Target, a PadR family transcriptional regulator from Listeria grayi (possibly one domain of it): MAIVSQFKKGTLELCCLHLIHEKDCYGYELAQQVSTYIKVGEGVIYPILRRLVSDGWCTTYLQDSSEGPSRKYYQITAAGEQHLQVLTKEWQQFTQQMEELLTGGKSE

Starting binder, a nanobody: QVQLAESGGGLVQAGGSLRLSCAASGRTSSIYVWGWFRQAPGKERDFVAGIIIANGYTYYADSVKGRFTITRDNYKNTLYLQMDSLKPEDTAVYYCKGGVNLGFPFGFEDVWGQGTLVTVSS

Predicted complex (target, then binder):
Amino acid sequence: MAIVSQFKKGTLELCCLHLIHEKDCYGYELAQQVSTYIKVGEGVIYPILRRLVSDGWCTTYLQDSSEGPSRKYYQITAAGEQHLQVLTKEWQQFTQQMEELLTGGKSE
Amino acid sequence: QVQLAESGGGLVQAGGSLRLSCAASGRTSSIYVWGWFRQAPGKERDFVAGIIIANGYTYYADSVKGRFTITRDNYKNTLYLQMDSLKPEDTAVYYCKGGVNLGFPFGFEDVWGQGTLVTVSS
Repeated sequence: MAIVSQFKKGTLELCCLHLIHEKDCYGYELAQQVSTYIKVGEGVIYPILRRLVSDGWCTTYLQDSSEGPSRKYYQITAAGEQHLQVLTKEWQQFTQQMEELLTGGKSE
Repeated sequence: QVQLAESGGGLVQAGGSLRLSCAASGRTSSIYVWGWFRQAPGKERDFVAGIIIANGYTYYADSVKGRFTITRDNYKNTLYLQMDSLKPEDTAVYYCKGGVNLGFPFGFEDVWGQGTLVTVSS
């Protein structure tokens, strides 16, 4: 089992949405970018992307190529931007709470 | 955990109105996004409306924008969907969904109600 698989469920939605907010992405590209920080496979990323679309946080479009297969790009919606702000704050609060616990309340 | 129970479905004439309720119980403070989905016969479950709890931001599917209104009563832990100007194509089973923060490292999980049927006759 990859070390982060148990940690990933909530954090990967935030990661994906953050990266899509910075730039429209297709799934393989997104999986590669996330893997720079957290080891993940495409089998973990695509269900998250499907959920982001079905919940209204992202939309998709196809980008045609002259001969190769089209790529499905994910684009954040206005609702998705609001959701990202909330998720980012929740993560920041959680990590601050964990840091306080792990250090006995001492800053840095 | 969190449990969701919908009510208020029924039969209504086209052009009419109906209000759905979704009562939440359990650890309701862990819901960070709350909303409605619907599934028409032979179709996939589609998003209808949602509210982000932390900032009160509401958002709607284009097909219902201007006709449906989502609201929340914090005191009653209840989500409402006011449906006005109903059309036959609004006929579906309506589901309440809560996005629940299970706490790190368990991540986030969806909680669904059992659904309430809305039938809009022409």

The site was largely helical, with the target's Trp57 contributed by a loop. The nanobody's first two binding loops, CDR1 and CDR2, lay against Trp57 and the stretch from Ala79 to Val86. Its third, CDR3, met the target's charged Arg51 and Asp55 and its hydrophobic Phe7, Leu87 and Trp91. Residues are numbered sequentially along each chain, without an antibody numbering scheme.

All structures and binding outcomes here were computed, and none has been measured in an experiment.

## Design 1: position 99

Swapping glycine 99 to isoleucine in CDR3 raised predicted affinity. The glycine had no consistent contact, and the isoleucine only grazed the target's Arg51 and Asp55. Elsewhere, binder Tyr32 gained a hydrogen bond to target His83, while binder Ile52 and Ala54 lost packing on His83 and Val86. A branched residue restricts the backbone more than glycine does, so the benefit may have come from shaping the loop. This became the best design so far.

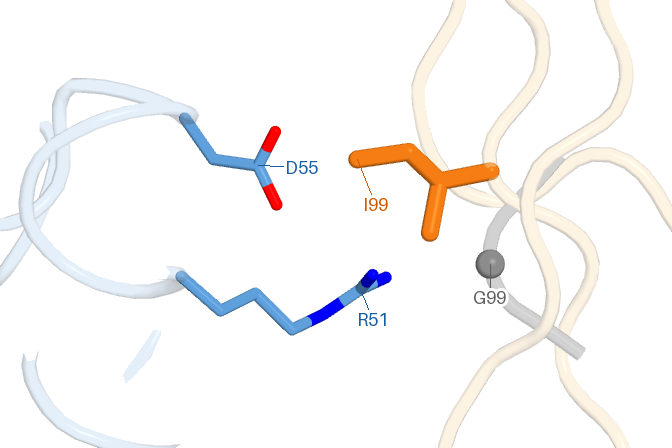
Glycine 99 to isoleucine near target Arg51 and Asp55, with the old side chain in gray, the new one in orange and the target's residues in blue. Only one of the repeated predictions is pictured each time, with dashes for its possible hydrogen bonds; the text counts only contacts that most of the models share.

## Design 2: position 108

With phenylalanine 108 changed to tyrosine in CDR3, predicted affinity held steady. The phenylalanine had packed against the target's Glu13, His83 and Leu87, whereas the tyrosine brushed Lys9, Glu13 and Arg51. The contacts did not explain why losing that packing cost nothing. The swap was not kept.

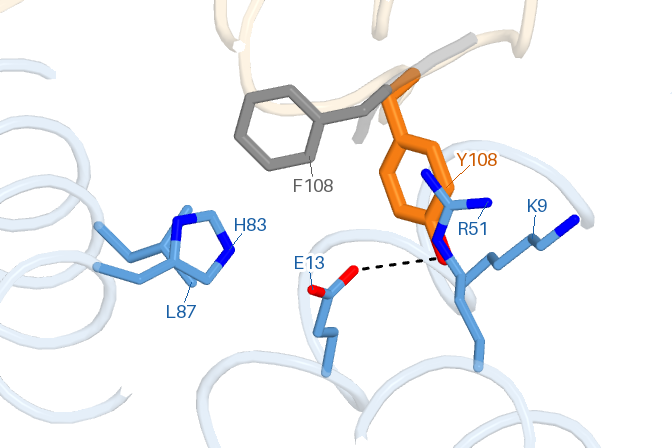
Phenylalanine 108 to tyrosine, with target Lys9, Glu13, Arg51, His83 and Leu87.

## Design 3: position 57

Changing tyrosine 57 to threonine in CDR2 made predicted affinity fall sharply. The tyrosine had rested on the target's Ala79 and Gln82, but threonine made only glancing contact with Gln82. Its short side chain probably could not cover the helix surface as a broad ring did, and the tyrosine stayed.

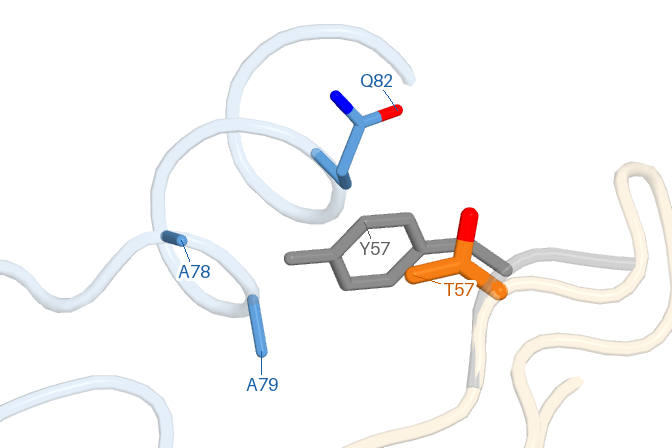
Tyrosine 57 to threonine beside target Ala78, Ala79 and Gln82.

## Design 4: positions 55, 105 and 110

This design combined asparagine 55 to isoleucine in CDR2 with proline 105 to leucine and aspartate 110 to glutamate in CDR3. Predicted affinity fell, and all were discarded.

Binder Ile55 packed on target Gln82 but could not make the asparagine's hydrogen bond. Leu105 kept the proline's packing on target Phe7 and Phe94, while its backbone hydrogen bond moved from Gly10 to Phe7. Glu110, like the aspartate, formed a salt bridge with target Arg51 and sat near the like-charged Asp55. The lost hydrogen bond or a looser loop could have been responsible, but the swaps' effects could not be separated.

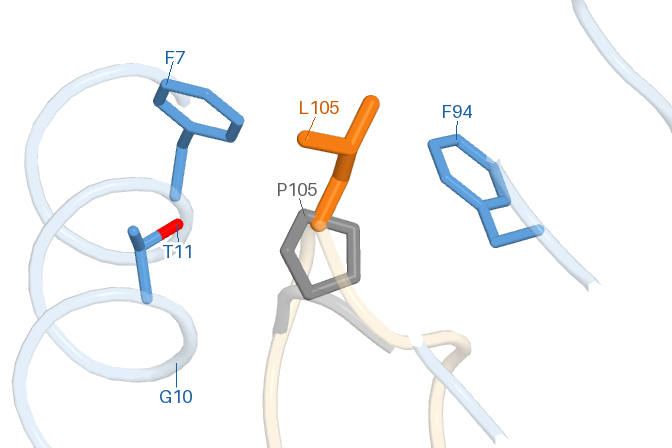
Proline 105 to leucine, with target Phe7, Gly10, Thr11 and Phe94.

## Design 5: position 55

Predicted affinity dropped when asparagine 55 was changed to aspartate. The binder's hydrogen bond to target Gln82 gave way to a faint contact. Aspartate is nearly the same shape as asparagine, but it is charged and its side chain cannot donate a hydrogen bond. This suggested that the neutral amide suited Gln82 better, and the asparagine was retained.

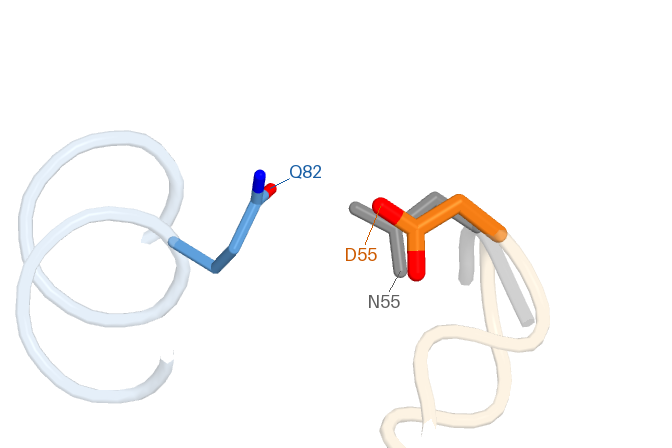
Asparagine 55 to aspartate next to target Gln82.

## Design 6: positions 57, 99 and 108

Tyrosine 57 to phenylalanine, isoleucine 99 to phenylalanine and phenylalanine 108 to valine together lowered predicted affinity. The nanobody shifted, and its Phe57 lost the tyrosine's hold on target Ala79 and Gln82. Phe99 packed on the target's Asp55 and Trp57, while the smaller Val108 only skimmed Val86, Leu87 and Glu90.

Binder Phe37 gained packing on target Asp55, and Ile52 moved onto Ala78 and Ala79. However, Ile52 and Tyr59 both left target Trp57, and binder Asn55 lost its bond to Gln82. The new contacts apparently did not repay the disruption of CDR2, though no single swap could be blamed. None was kept.

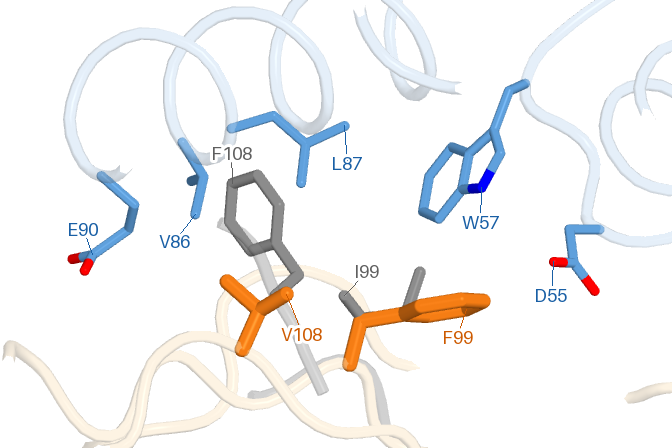
Phenylalanine 108 to valine and isoleucine 99 to phenylalanine, with the old binder laid onto the new pose near target Asp55, Trp57, Val86, Leu87 and Glu90.

## Design 7: position 57

On its own, tyrosine 57 to phenylalanine left predicted affinity about the same. The ring still covered the target's Ala79 and Gln82 and also reached Ala78, suggesting that the hydroxyl was dispensable. With no gain, the best design so far kept its tyrosine.

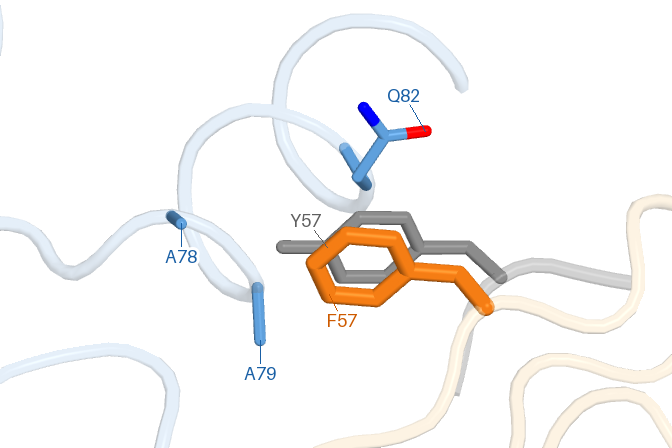
Tyrosine 57 to phenylalanine beside target Ala78, Ala79 and Gln82.

## Design 8: position 57

Swapping tyrosine 57 to serine brought a fall in predicted affinity. Serine formed a hydrogen bond with target Gln82 but gave up the packing on that residue and Ala79. The bond may explain why serine fared less badly than threonine, yet it did not appear to replace a ring. The swap was dropped.

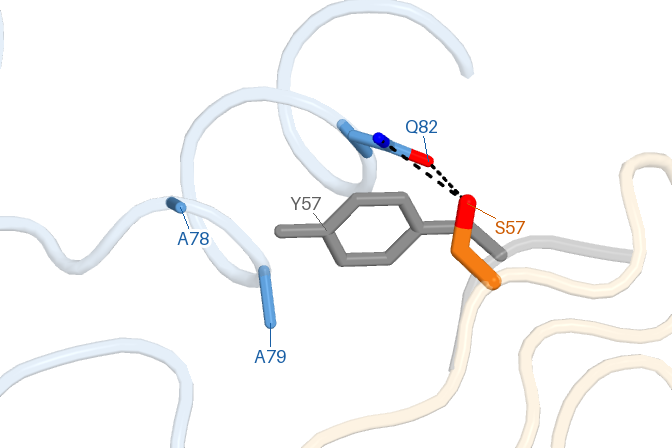
Tyrosine 57 to serine, with target Ala78, Ala79 and Gln82.

## Design 9: position 57

Predicted affinity fell steeply with tyrosine 57 changed to asparagine. The complex could not be modelled confidently, so the new contacts were unknown. The result fitted a preference for an aromatic ring over target Ala79 and Gln82, and the tyrosine remained.

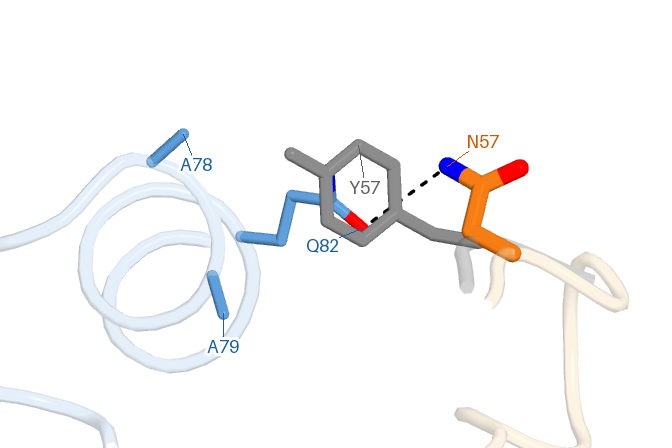
Tyrosine 57 to asparagine, shown with target Ala78, Ala79 and Gln82.

## Design 10: positions 104, 106 and 108

Within CDR3, phenylalanine 104 to tyrosine, phenylalanine 106 to leucine and phenylalanine 108 to tyrosine were made together, and predicted affinity rose. Tyr104 kept the old ring's packing on target Trp91 and Phe94, exchanging Thr11 and Leu14 for Glu90. Leu106 had no consistent contact, where the phenylalanine had touched target Gln6. Tyr108 left target Glu13 and His83, stayed on Leu87 and hydrogen-bonded to Glu90, whose carboxylate is a good partner for a hydroxyl. Binder Ile52 regained target His83, and Pro105 lost Phe94.

Tyr108 alone had brought no gain, so the improvement depended on the other swaps or on the combination. All three were carried into the new best design so far.

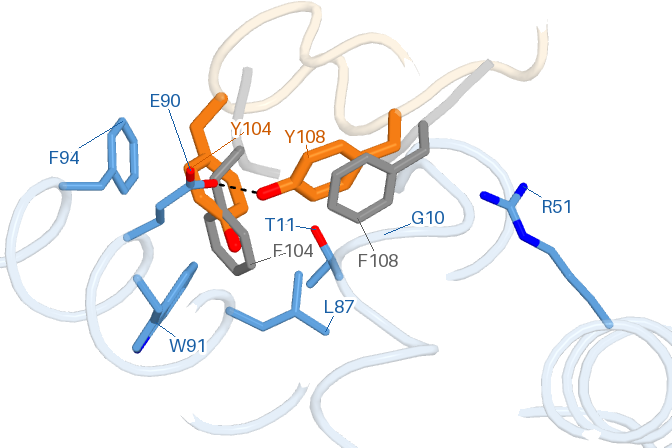
Phenylalanine 104 to tyrosine and phenylalanine 108 to tyrosine, with target residues including Leu87, Glu90, Trp91 and Phe94.

## Design 11: position 59

Changing tyrosine 59 to threonine in CDR2 caused a large fall in predicted affinity. The tyrosine had packed on the target's Trp57 and Ala79, and no reliable binding arrangement emerged without it. Threonine was probably too small to span those residues, and it was rejected.

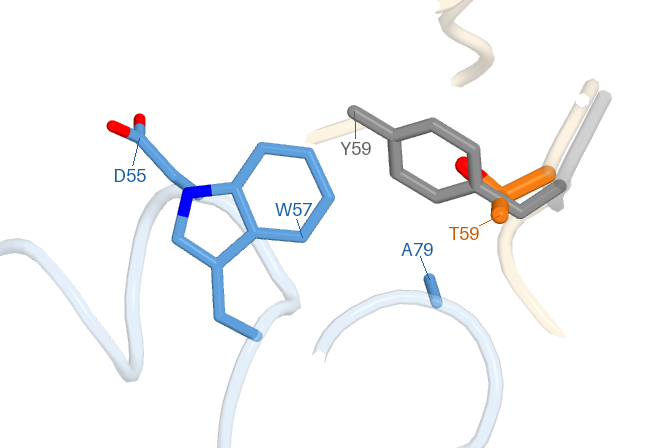
Tyrosine 59 to threonine near target Asp55, Trp57 and Ala79.

## Design 12: position 97

When lysine 97 was swapped to asparagine at the base of CDR3, predicted affinity plunged. The lysine had formed a salt bridge with target Asp55, despite lying near the positive Arg51. The new complex was too uncertain to interpret, but a shorter, neutral side chain cannot form that bridge, a likely cause of the loss. The lysine stayed.

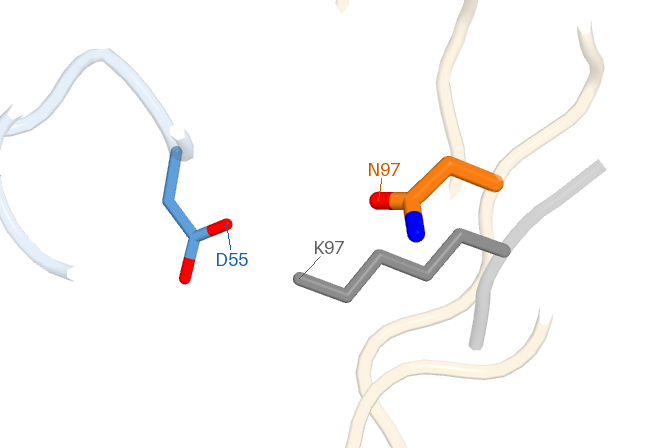
Lysine 97 to asparagine, with target Asp55.

## Design 13: position 107

Glycine 107 to alanine in CDR3 produced a large rise in predicted affinity. The glycine had lacked a lasting contact, while alanine packed against the target's Gln6 and Phe7. The nanobody also shifted, bringing its Leu102 onto target Ile3 and Gln6 and its Tyr104 onto Ile3. In exchange, binder Tyr104 left Trp91, Ile52 left His83, and Asn101 lost a hydrogen bond to Glu90.

The added methyl group may have both filled a small space and steadied the loop against the target's N-terminal helix. This became the best design so far.

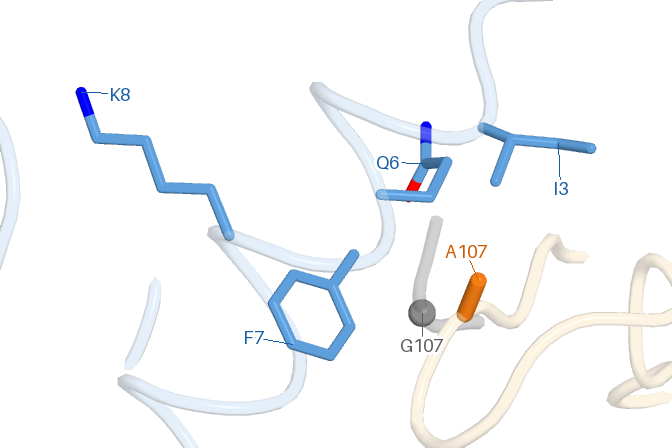
Glycine 107 to alanine beside target Ile3, Gln6, Phe7 and Lys8.

## Design 14: position 32

Swapping tyrosine 32 to methionine in CDR1 made little difference to predicted affinity. The tyrosine had hydrogen-bonded to target His83 and packed on His83 and Val86, and methionine kept none of this. Binder Ile52 picked up His83, Tyr57 reached Ala78, and Leu106 traded Gly10 for Thr11, while Tyr108 lost packing on Glu90. Either the gains compensated or Tyr32 had contributed little. The swap was not adopted.

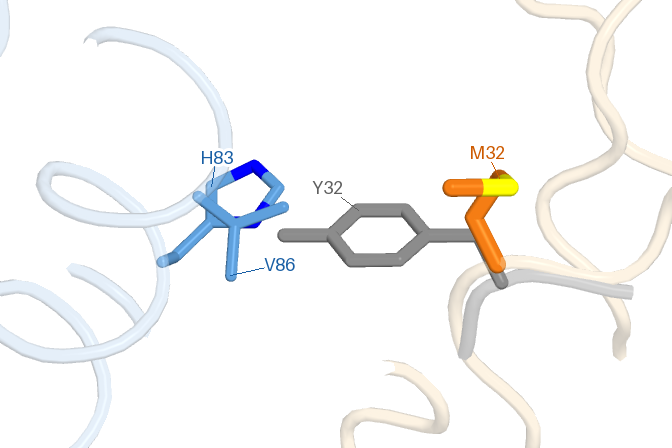
Tyrosine 32 to methionine near target His83 and Val86.

## Design 15: position 107

Predicted affinity fell sharply with alanine 107 changed to tryptophan. The bulky ring packed on target Ile3 and Gln6 but lost the alanine's contact with Phe7. Binder Leu102 left Ile3 and Gln6, and Tyr104 left Ile3. New packing by binder Tyr32, Ile52 and Ala54 on target Leu87, His83 and Val86, respectively, did not make up the difference. Tryptophan seemed to crowd out its own neighbors, and the alanine was retained.

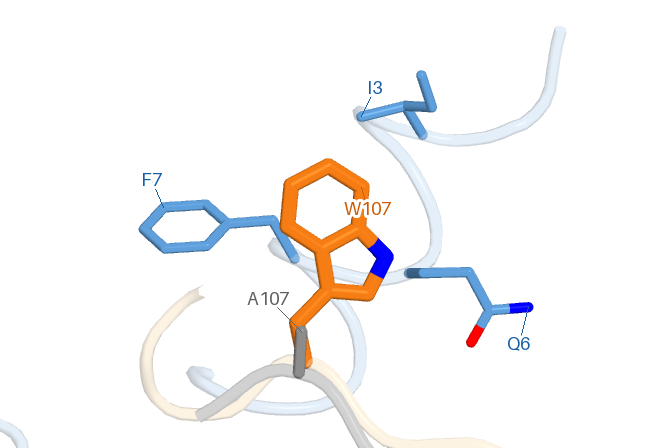
Alanine 107 to tryptophan beside target Ile3, Gln6 and Phe7.

## Design 16: positions 57, 59 and 104

Combining tyrosine 57 to phenylalanine, tyrosine 59 to isoleucine and tyrosine 104 to threonine lowered predicted affinity greatly. Binder Phe57 kept target Ala79 and Gln82 and added Ala78, and Ile59 still packed on target Trp57 and Ala79. Thr104 held on to target Ile3 but lost Phe7 and Phe94, while binder Tyr108 stopped packing on Glu90.

Phe57 had been tolerated alone in an earlier background, so suspicion fell on the rings removed at 59 and 104, without distinguishing between them. The swaps were set aside.

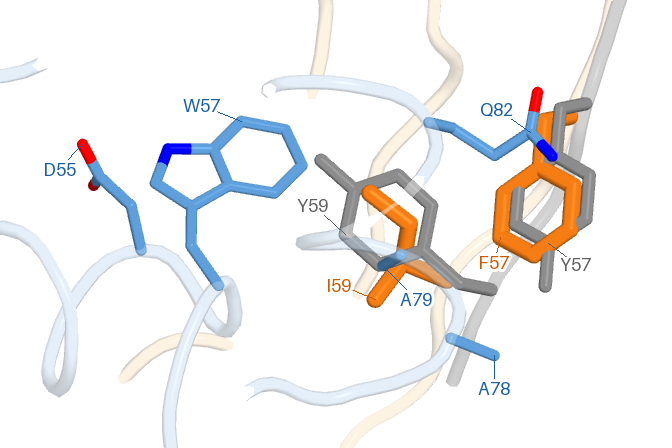
Tyrosine 57 to phenylalanine and tyrosine 59 to isoleucine, with target Asp55, Trp57, Ala78, Ala79 and Gln82.

## Design 17: position 104

After tyrosine 104 was swapped to phenylalanine, predicted affinity was essentially unchanged. Both rings packed on the target's Ile3, Phe7 and Phe94, although binder Tyr108 lost its packing on Glu90. This hydrophobic patch appeared indifferent to the hydroxyl, and the tyrosine was left in place.

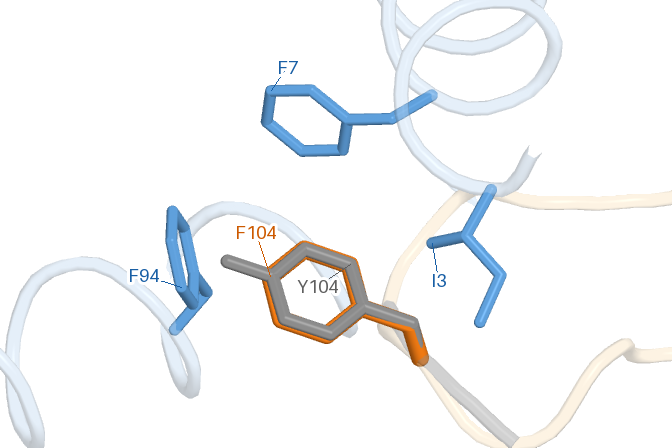
Tyrosine 104 to phenylalanine against target Ile3, Phe7 and Phe94.

## What this target wants from a binder

The best overall was design 13, with a predicted affinity far above the starting nanobody's and a confidently modelled interface. It carried Ile99, Tyr104, Leu106, Ala107 and Tyr108.

Its sequence: QVQLAESGGGLVQAGGSLRLSCAASGRTSSIYVWGWFRQAPGKERDFVAGIIIANGYTYYADSVKGRFTITRDNYKNTLYLQMDSLKPEDTAVYYCKGIVNLGYPLAYEDVWGQGTLVTVSS

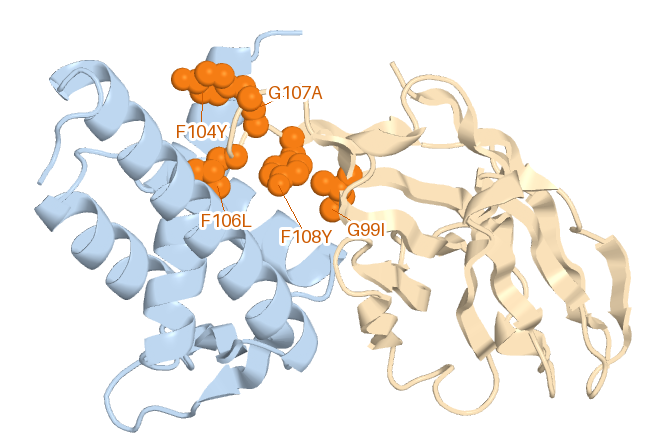
The whole final complex, with the target in pale blue, the binder in pale orange and the side chains that differ from the start as orange spheres.

In CDR2, the predictions favored an aromatic ring at binder position 57 over target Ala79 and Gln82, and tyrosine at 59 against target Trp57. Asparagine at binder position 55 gave Gln82 a neutral hydrogen-bonding partner.

In CDR3, they favored lysine at 97 opposite target Asp55, isoleucine over glycine at 99, either tyrosine or phenylalanine at 104, and alanine at 107 against target Gln6 and Phe7. Binder Leu106 ended up packed among target Phe7, Gly10, Leu87, Glu90 and Trp91, Tyr108 bonded to Glu90, and Asp110 paired with Arg51, though the individual value of these contacts was not established.

The changes to avoid, according to the predictions, were small polar residues in place of the binder's rings at 57 and 59, aspartate at 55, loss of the lysine at 97, and a side chain as bulky as tryptophan at 107.